# Fitting a minibinder to ribosomal protein uS4c-1

The target is small ribosomal subunit protein uS4c-1 from Cyanidium caldarium. Its binding site is largely helical, with hydrophobic side chains set among polar and charged ones.

Target sequence: MSRYTGPKIRIIRRLGELPALTTKKVKNNYPPGREWSTNEELSEYAIRLQEKQKIRFNYGINEKQLRRYVKKAKKSRGSTGSYLLNLLEMRLDNIVLRAGLAPTIAASRQLVSHKHIEVNNKIVNIPSFQCSIGDTIHVKKSNKSRQLIDLNSRRDTTKFFPKYLEVNKDNMGARVVKTMDKQDVNLTINELLVVEFYSRKG

Starting minibinder, 78 residues: GKEEMRRLARELEELFREFDATARRLGFNKVLKIVRDNYNNAMESIRKGTASPEAIRLVIEWIEELLEPMIKAAKARQ

Computed backbone of the complex, before any changes:
């Protein structure tokens, strides 16, 4: 403890809520049943939390946005988890990424925010814009926009596009041609764990 | 770059060292195993050069967010 001088302020402040326990090593004298239960509950919480964080990072959204999507998905008539994945996958910034027009979700969001992307021949600068079947997404027809995307393209790392996109590399564009399926999601995610994470708070 | 990854690796190591000591002291061996396995996988990916900074930040944030639940679970034992 004392020889470890790294940034401990975050952890030390949190441990201050347990002053009697923060500096002492706990011995093997727990009541077996209660220790087992809290041990299991914490480990299950950690797994659900990890799944939530994976979604946040994969789609580049914050906690507030994800909570709103889960709330909206709970109002759906079908599977909450499936509807949640559809809401996330149909974000314009994600579609730009999945079409191979940007190397990362952060880069995709910047392309959208900086007005380099058109949906149905109109500039859309809202990364959270919900694309629908039939929408055509493409790079703005300017030399600057096309040169920027050509330099930053993921096409050498994206060999397979999701089945819901019909990608036209020559026109730097894509069209949403059908409903997304869970196997189109680029990351293995248990969306039920994410829904469960938010269900505890009602 | 390389400097960012070195900084993140150092931050992750320091954070895990603190989590490990705290979880052992409070008797949370099951969550500790989960976190240790993920920590080891993250550090291995850094050594192999396959890690992205975003992936390492995910692990850091995940570990940090477990501290309050761990404190709550310890209080529930009292």
């Amino acid at each position: 403890m004392s020889r470890y001088t790294g940034p401990k302020i975050r952890i030390i402040r949190r441990l201050g809520e347990l002053p009697a326990l923060t500096t002492k090593k706990v011995k093997n004298n727990y009541p077996p049943g209660r220790e087992w239960s809290t041990n299991e509950e914490l480990s299950e919480y950690a797994i659900r939390l990890q799944e939530k964080q994976k979604i946040r990072f994969n789609y580049g959204i914050n906690e507030k946005q994800l909570r709103r999507y889960v709330k909206k998905a709970k109002k759906s008539r079908g599977s909450t988890g499936s509807y949640l994945l559809n809401l996330l996958e149909m974000r314009l910034d994600n579609i730009v990424l999945r079409a191979g027009l940007a190397p990362t979700i952060a880069a995709s969001r910047q392309l959208v925010s900086h007005k380099h992307i058109e949906v149905n021949n109109k500039i859309v600068n809202i990364p959270s814009f919900q694309c629908s079947i039939g929408d055509t997404i493409h790079v703005k027809k300017s030399n600057k926009s096309r040169q920027l995307i050509d330099l930053n393209s993921r096409r050498d790392t994206t060999k397979f596009f999701p089945k819901y996109l019909e990608v036209n590399k020559d026109n730097m564009g894509a069209r949403v041609v059908k409903t997304m399926d869970k196997q189109d999601v680029n990351l293995t995610i248990n969306e039920l764990l994410v829904v469960e994470f938010y269900s505890r708070k009602g | 770059g390389k400097e960012e990854m070195r900084r993140l690796a150092r931050e992750l190591e320091e954070l895990f060292r603190e989590f490990d000591a705290t979880a052992r002291r409070l008797g949370f061996n099951k969550v500790l195993k989960i976190v240790r396995d993920n920590y080891n996988n993250a550090m291995e990916s850094i050594r192999k050069g396959t890690a992205s900074p975003e992936a390492i930040r995910l692990v850091i944030e995940w570990i940090e967010e477990l501290l309050e639940p761990m404190i709550k679970a310890a209080k529930a034992r009292q």

At the outset, the binder's first loop and helix 2 meet the target around Asn39 and Leu42, while helix 3 runs along target Tyr45 to Phe57. Every structure and binding outcome here is computed, not measured. Each round makes substitutions in the reference, the best binder so far, and is judged against it.

## The first loop and the helices around it

Round 1. Do R17M, F28S and I34G help or harm binding?

Result: They harm predicted binding greatly, and the starting design remains the reference. Binder Phe28 originally rests against target Thr38, Asn39 and Leu42, and binder Ile34 against target Ser43 and Ile47; binder Arg17 has no stable contact. The variant cannot be placed reliably, plausibly because serine and glycine supply so little hydrophobic surface.

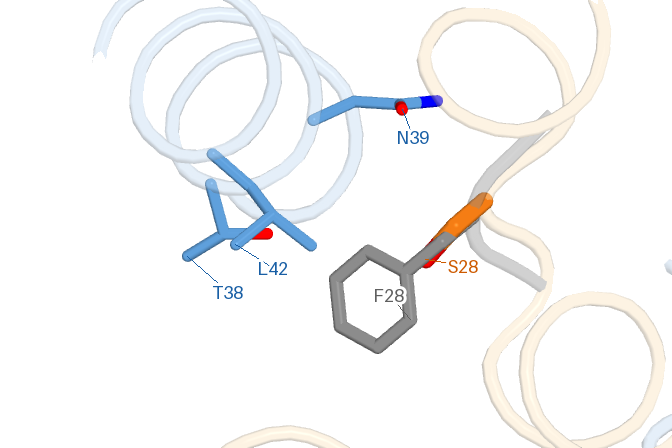
F28S overlaid on the earlier pose, with the old side chain gray, the new one orange, and target Thr38, Asn39 and Leu42 blue. Only one of the repeated predictions is pictured each time, with dashes for its possible hydrogen bonds; a bond that most other predictions lack is treated as absent in the text.

Round 2. Will N38I and L58V let the binder engage the target more strongly?

Result: No, far less strongly, by prediction. In the reference, binder Asn38 hydrogen-bonds to target Gln50, and binder Leu58 lies against target Gln53, Lys54 and Phe57. No dependable pose emerges for the variant. Isoleucine's side chain cannot hydrogen-bond and valine has a shorter reach, so either could contribute.

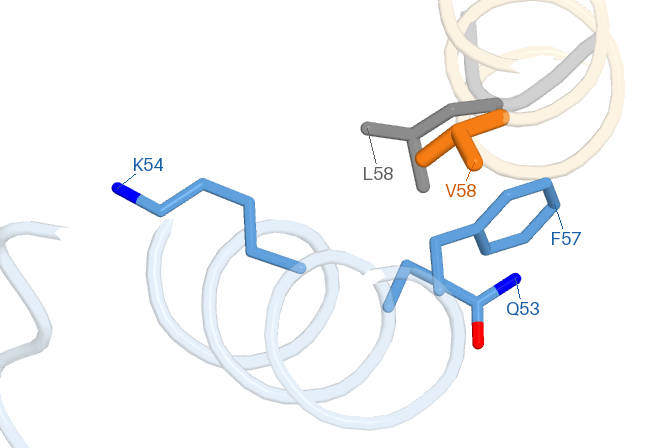
L58V overlaid on the earlier pose, beside target Gln53, Lys54 and Phe57.

Round 3. How would you characterise binding after R25F and F28N?

Result: Predicted binding is severely impaired. Binder Asn28 retains only target Leu42 among phenylalanine's partners, and position 25 loses its faint touch near target Leu21. The binder shifts, breaking its Asn29 hydrogen bond to target Asn39. Together with round 1, this suggests that position 28 needs nonpolar bulk.

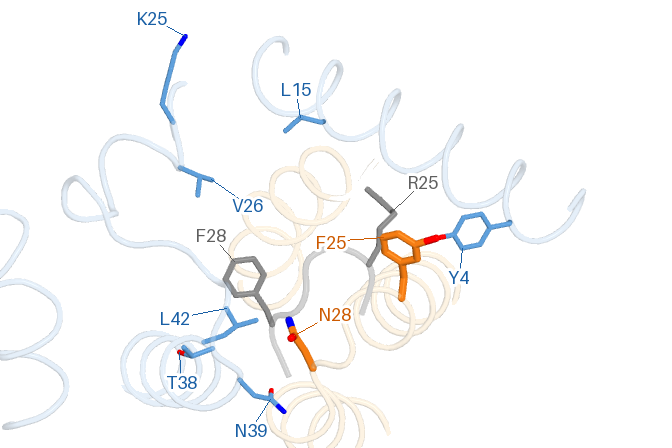
R25F and F28N, with target residues including Thr38, Asn39 and Leu42.

## Along helix 3

Round 4. What do I71V and K75Y do to affinity?

Result: Nothing meaningful; predicted affinity holds steady, and the reference stays. In a shifted pose, binder position 71 trades target Leu15 and Leu18 for Ile11, while position 75 stops grazing target Leu18. One hydrophobic contact may be standing in for another.

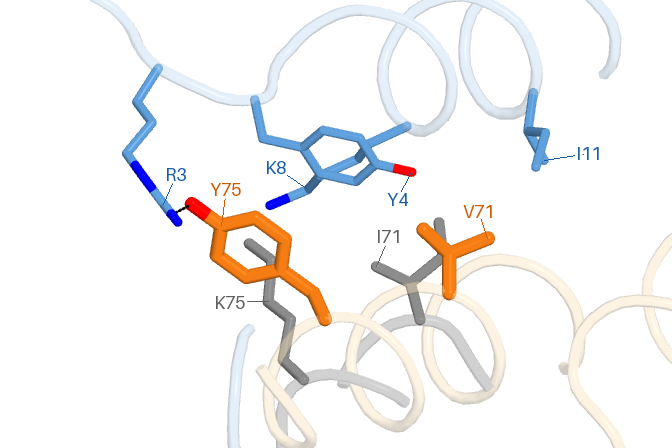
I71V and K75Y near target Tyr4 and Ile11, with the old binder overlaid on the new pose.

Round 5. Do W62F and L66T weaken binding?

Result: No, they are predicted to strengthen it, and both enter the reference. Binder Phe62 gives up tryptophan's hydrogen bond to the target Ala46 backbone but still nestles against target Ala46, Leu49 and Gln50. Binder Thr66 only brushes the surface that leucine covered. The pose moves, adding hydrogen bonds from the binder backbone to target Gln53 and Tyr45. Smaller side chains may let the helix settle differently.

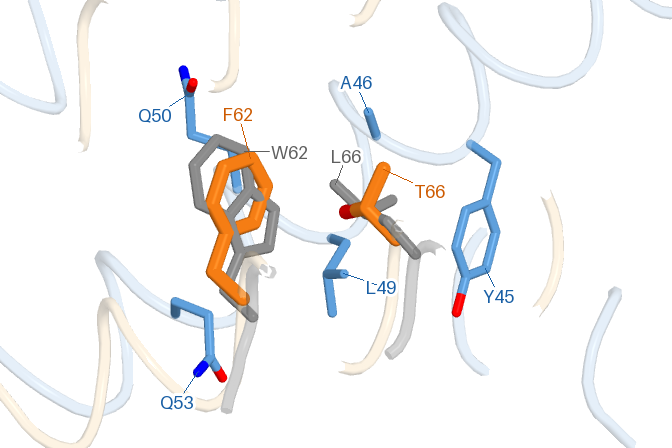
W62F and L66T beside target Tyr45, Ala46, Leu49 and Gln50, with the old binder overlaid on the new pose.

## Polar and charged surfaces

Round 6. Are G27D, N41R and E44S a help or a harm?

Result: A large predicted harm, so they are dropped. Beforehand, binder Gly27 just skims target Asn39, and binder Asn41 and Glu44 have no lasting target partners. The variant has no trustworthy pose, which these sparse contacts do not explain.

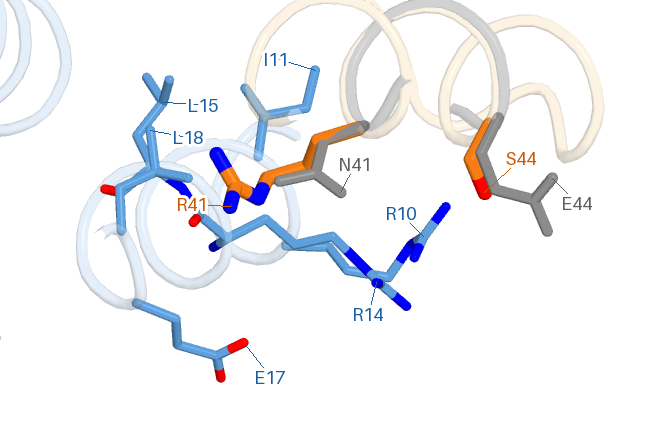
N41R and E44S overlaid on the earlier pose, near target Arg10, Arg14 and Glu17.

Round 7. Will E54D, E61Q and E65K make the binder engage more strongly?

Result: No, predicted engagement is much weaker. Binder Glu61 and Glu65 form salt bridges with target Arg56 and Lys52, respectively. In the shifted variant, binder Gln61 offers only hydrogen bonds, and binder Lys65 puts positive charge beside target Lys52. Position 54 loses a marginal contact with target Lys8. Poorer charge pairing is the likely cost.

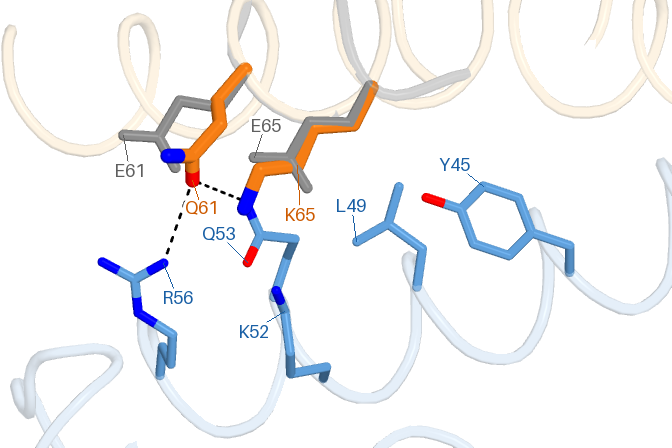
E65K and E61Q beside target Lys52, Gln53 and Arg56, with the old binder overlaid on the new pose.

## Toward the binder's C-terminus

Round 8. What is the binding outcome of L67F, P69E and K75R?

Result: Improved binding is predicted, making this the reference. Binder Phe67 reaches target Ile11 and Leu15, and binder Arg75 leans on target Leu21; neither position had a steady partner before. Binder Glu69 keeps proline's contacts with target Leu42 and Tyr45. Broader hydrophobic coverage may explain the gain, although the pose and hydrogen bonds also change.

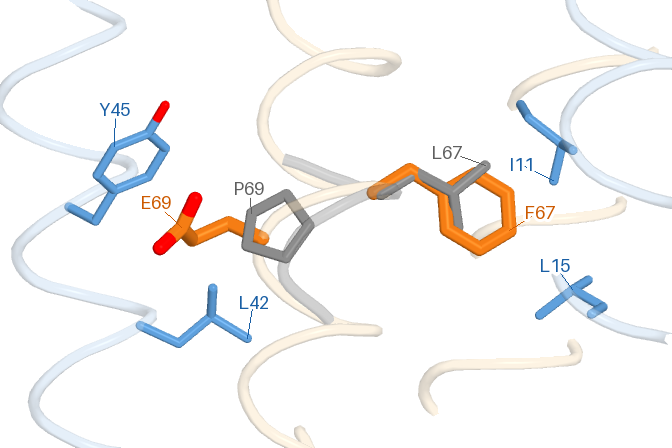
P69E and L67F with target Ile11, Leu15, Leu42 and Tyr45, the old binder overlaid on the new pose.

Round 9. How does affinity respond to E61I, E68D and Q78L?

Result: Predicted affinity falls sharply. Binder Ile61 loses glutamate's hydrogen bond to target Gln53 and salt bridge to target Arg56. Binder Asp68, still acidic but shorter, no longer pairs with target Arg10 and Arg14. Position 78 moves from target Leu21 to Leu18. The lost polar links probably matter, echoing round 7 at position 61.

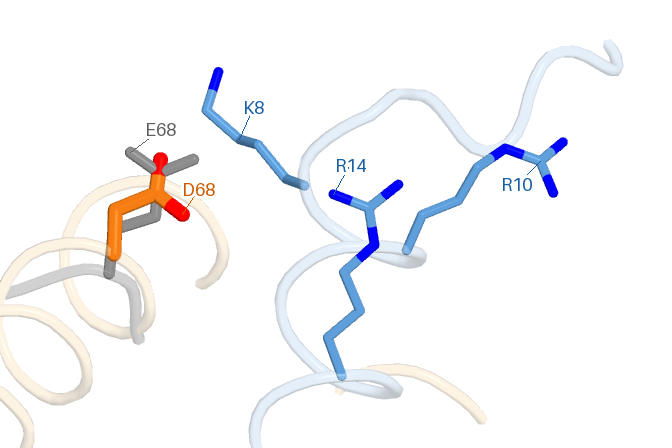
E68D with target Lys8, Arg10 and Arg14.

Round 10. Is binding weakened by R57H, A73L and A76R?

Result: No, modelled binding strengthens, and all three carry forward. Where alanine hardly reached target Thr38, binder Leu73 fits against target Thr38, Glu41 and Leu42. Binder Arg76 keeps its backbone hydrogen bond to target Arg34 and adds a salt bridge to target Glu41. Position 57 has no stable contact either way. Filling space and pairing charges may both help.

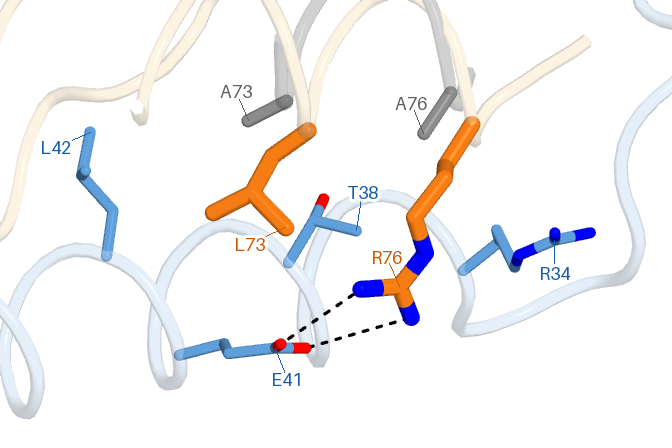
A73L and A76R with target Arg34, Thr38, Glu41 and Leu42.

Round 11. Do L73W, A74Y and Q78V help binding or harm it?

Result: They harm it in the prediction and are set aside. Binder Trp73 keeps target Thr38 and Glu41 but loses Leu42. Binder Tyr74 makes fuller contact with target Leu21, while binder Val78 forfeits glutamine's hydrogen bond to the target Ala20 backbone. Larger rings apparently do not offset those losses.

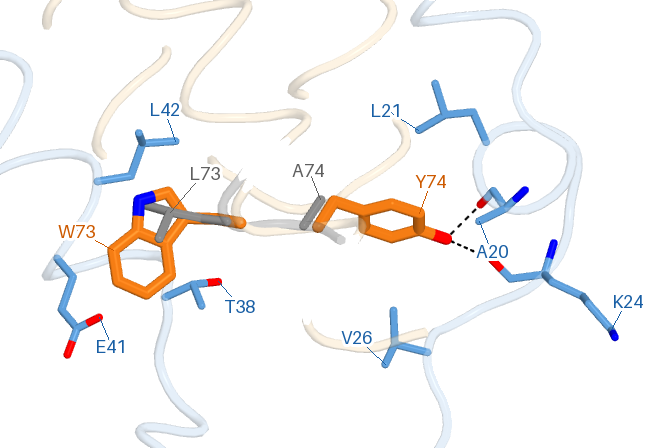
L73W and A74Y with target residues including Leu21, Thr38, Glu41 and Leu42.

Round 12. Will K30A, E64I and R76K give a stronger hold on the target?

Result: No, a weaker one is expected. Binder Ala30 and Lys76 preserve their backbone hydrogen bonds, but the salt bridges to target Glu40 and Glu41 disappear. Position 64 exchanges target Ile12 for Tyr4 and Ile11. The missing bridges are a plausible cause; despite sharing arginine's charge, lysine does not reproduce its pairing here.

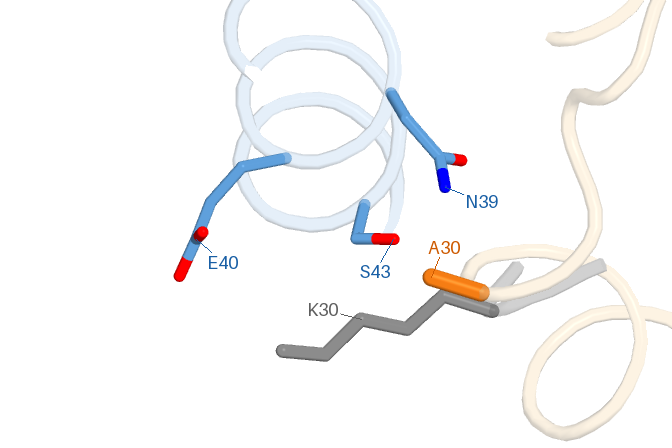
K30A with target Asn39, Glu40 and Ser43.

## Across the central face

Round 13. How would you describe binding with V31Q, F62I and R77I?

Result: It is heavily impaired in the prediction. Binder position 31 slides from target Leu42 and Ser43 to Ala46, and position 62 leaves the patch around target Leu49 for Gln53, Arg56 and Phe57. Binder Ile77 touches target Leu42, lacking arginine's hydrogen bonds to target Thr38 and the Glu35 backbone. The binder seems to slip along the site, with no single substitution isolated as the cause.

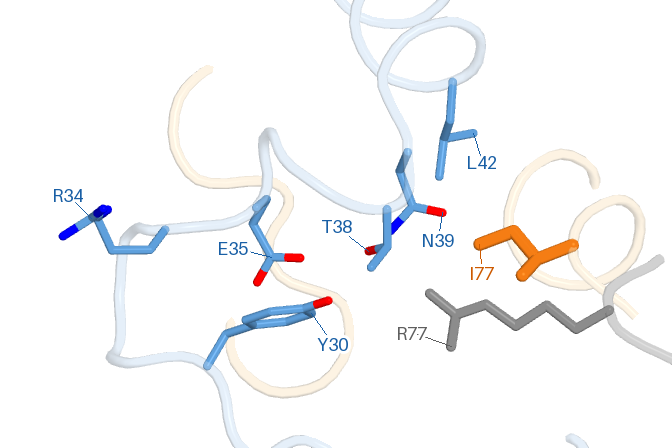
R77I with target residues including Tyr30, Glu35, Thr38 and Leu42.

Round 14. What happens to affinity with N38S, L58Q and L73Q?

Result: Computed affinity drops. Binder Gln58 retains target Phe57 but loses target Arg56 and a backbone hydrogen bond to target Gln53. Binder Gln73 merely skims leucine's former partners, and position 38 stays in glancing contact with target Gln50. Polar glutamine may be a poor substitute for these leucines.

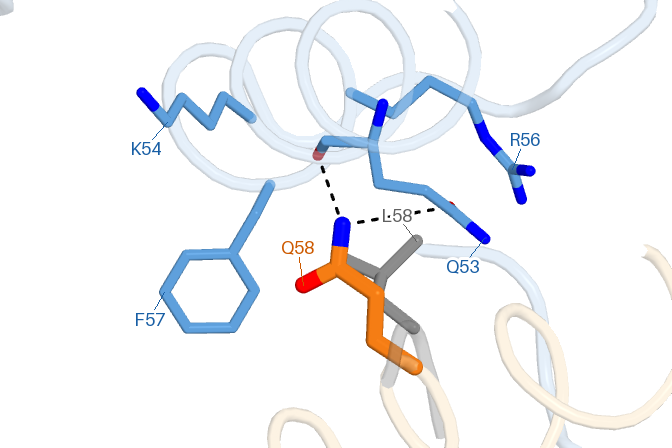
L58Q with target Gln53, Lys54, Arg56 and Phe57.

Round 15. Do F62L, E68F and M70G weaken binding?

Result: Yes, they are predicted to, and the reference stands. Binder Leu62 keeps target Leu49 and Gln50 but loses Ala46, while binder Gly70 scarcely reaches methionine's partner, target Leu42. Binder Phe68 only grazes target Leu15, replacing a glutamate that by now has no steady partner. Thinner packing, and perhaps glycine's tendency to loosen helices, could account for the decline.

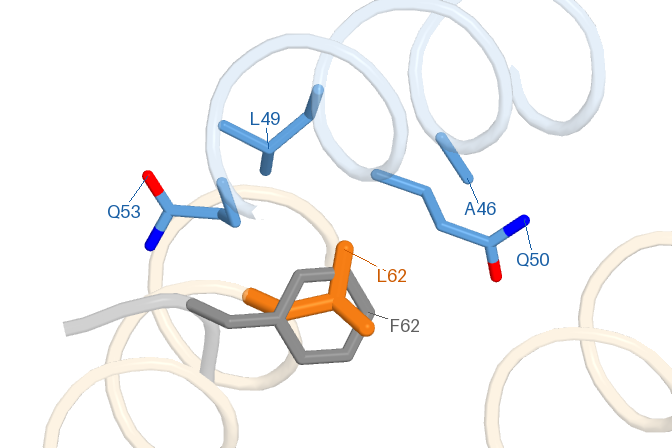
F62L with target Ala46, Leu49, Gln50 and Gln53.

## The whole interface

The best design overall comes from round 10 and is predicted to bind far better than the start. It carries R57H, W62F, L66T, L67F, P69E, A73L, K75R and A76R.

Final sequence: GKEEMRRLARELEELFREFDATARRLGFNKVLKIVRDNYNNAMESIRKGTASPEAIHLVIEFIEETFEEMIKLARRRQ

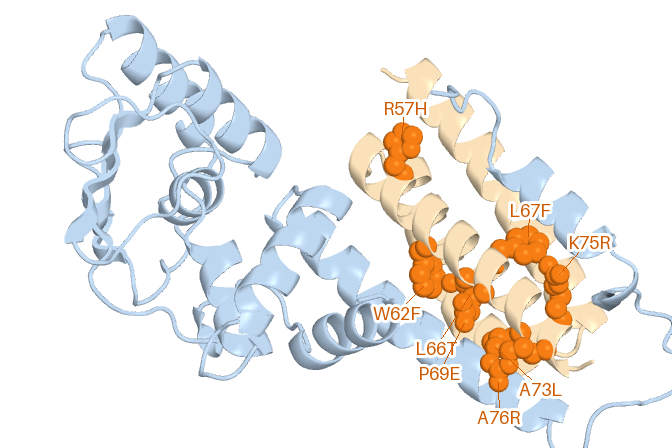
The final complex, with the target pale blue, the binder pale orange, and side chains that differ from the start as orange spheres.

What does this target want from a binder? Because substitutions come in groups, individual preferences are inferred. The predictions favor well-fitted hydrophobic side chains: binder Phe28, Val31, Met70 and Leu73 around target Leu42, binder Ile34 and Phe62 around target Ala46, binder Leu58 against target Phe57, and binder Phe67 against target Ile12.

They also favor matched charges: binder Glu61 and Glu65 opposite target Arg56 and Lys52, and binder Lys30 and Arg76 opposite target Glu40 and Glu41. Binder Arg77 adds hydrogen bonds at the end of helix 3.

The predictions argue against small polar residues at binder position 28, glycine at 34 or 70, and removal of those salt bridges. Shape seems to count as much as hydrophobicity: designs fare worse with valine or glutamine at 58, leucine or isoleucine at 62, and tryptophan or glutamine at 73.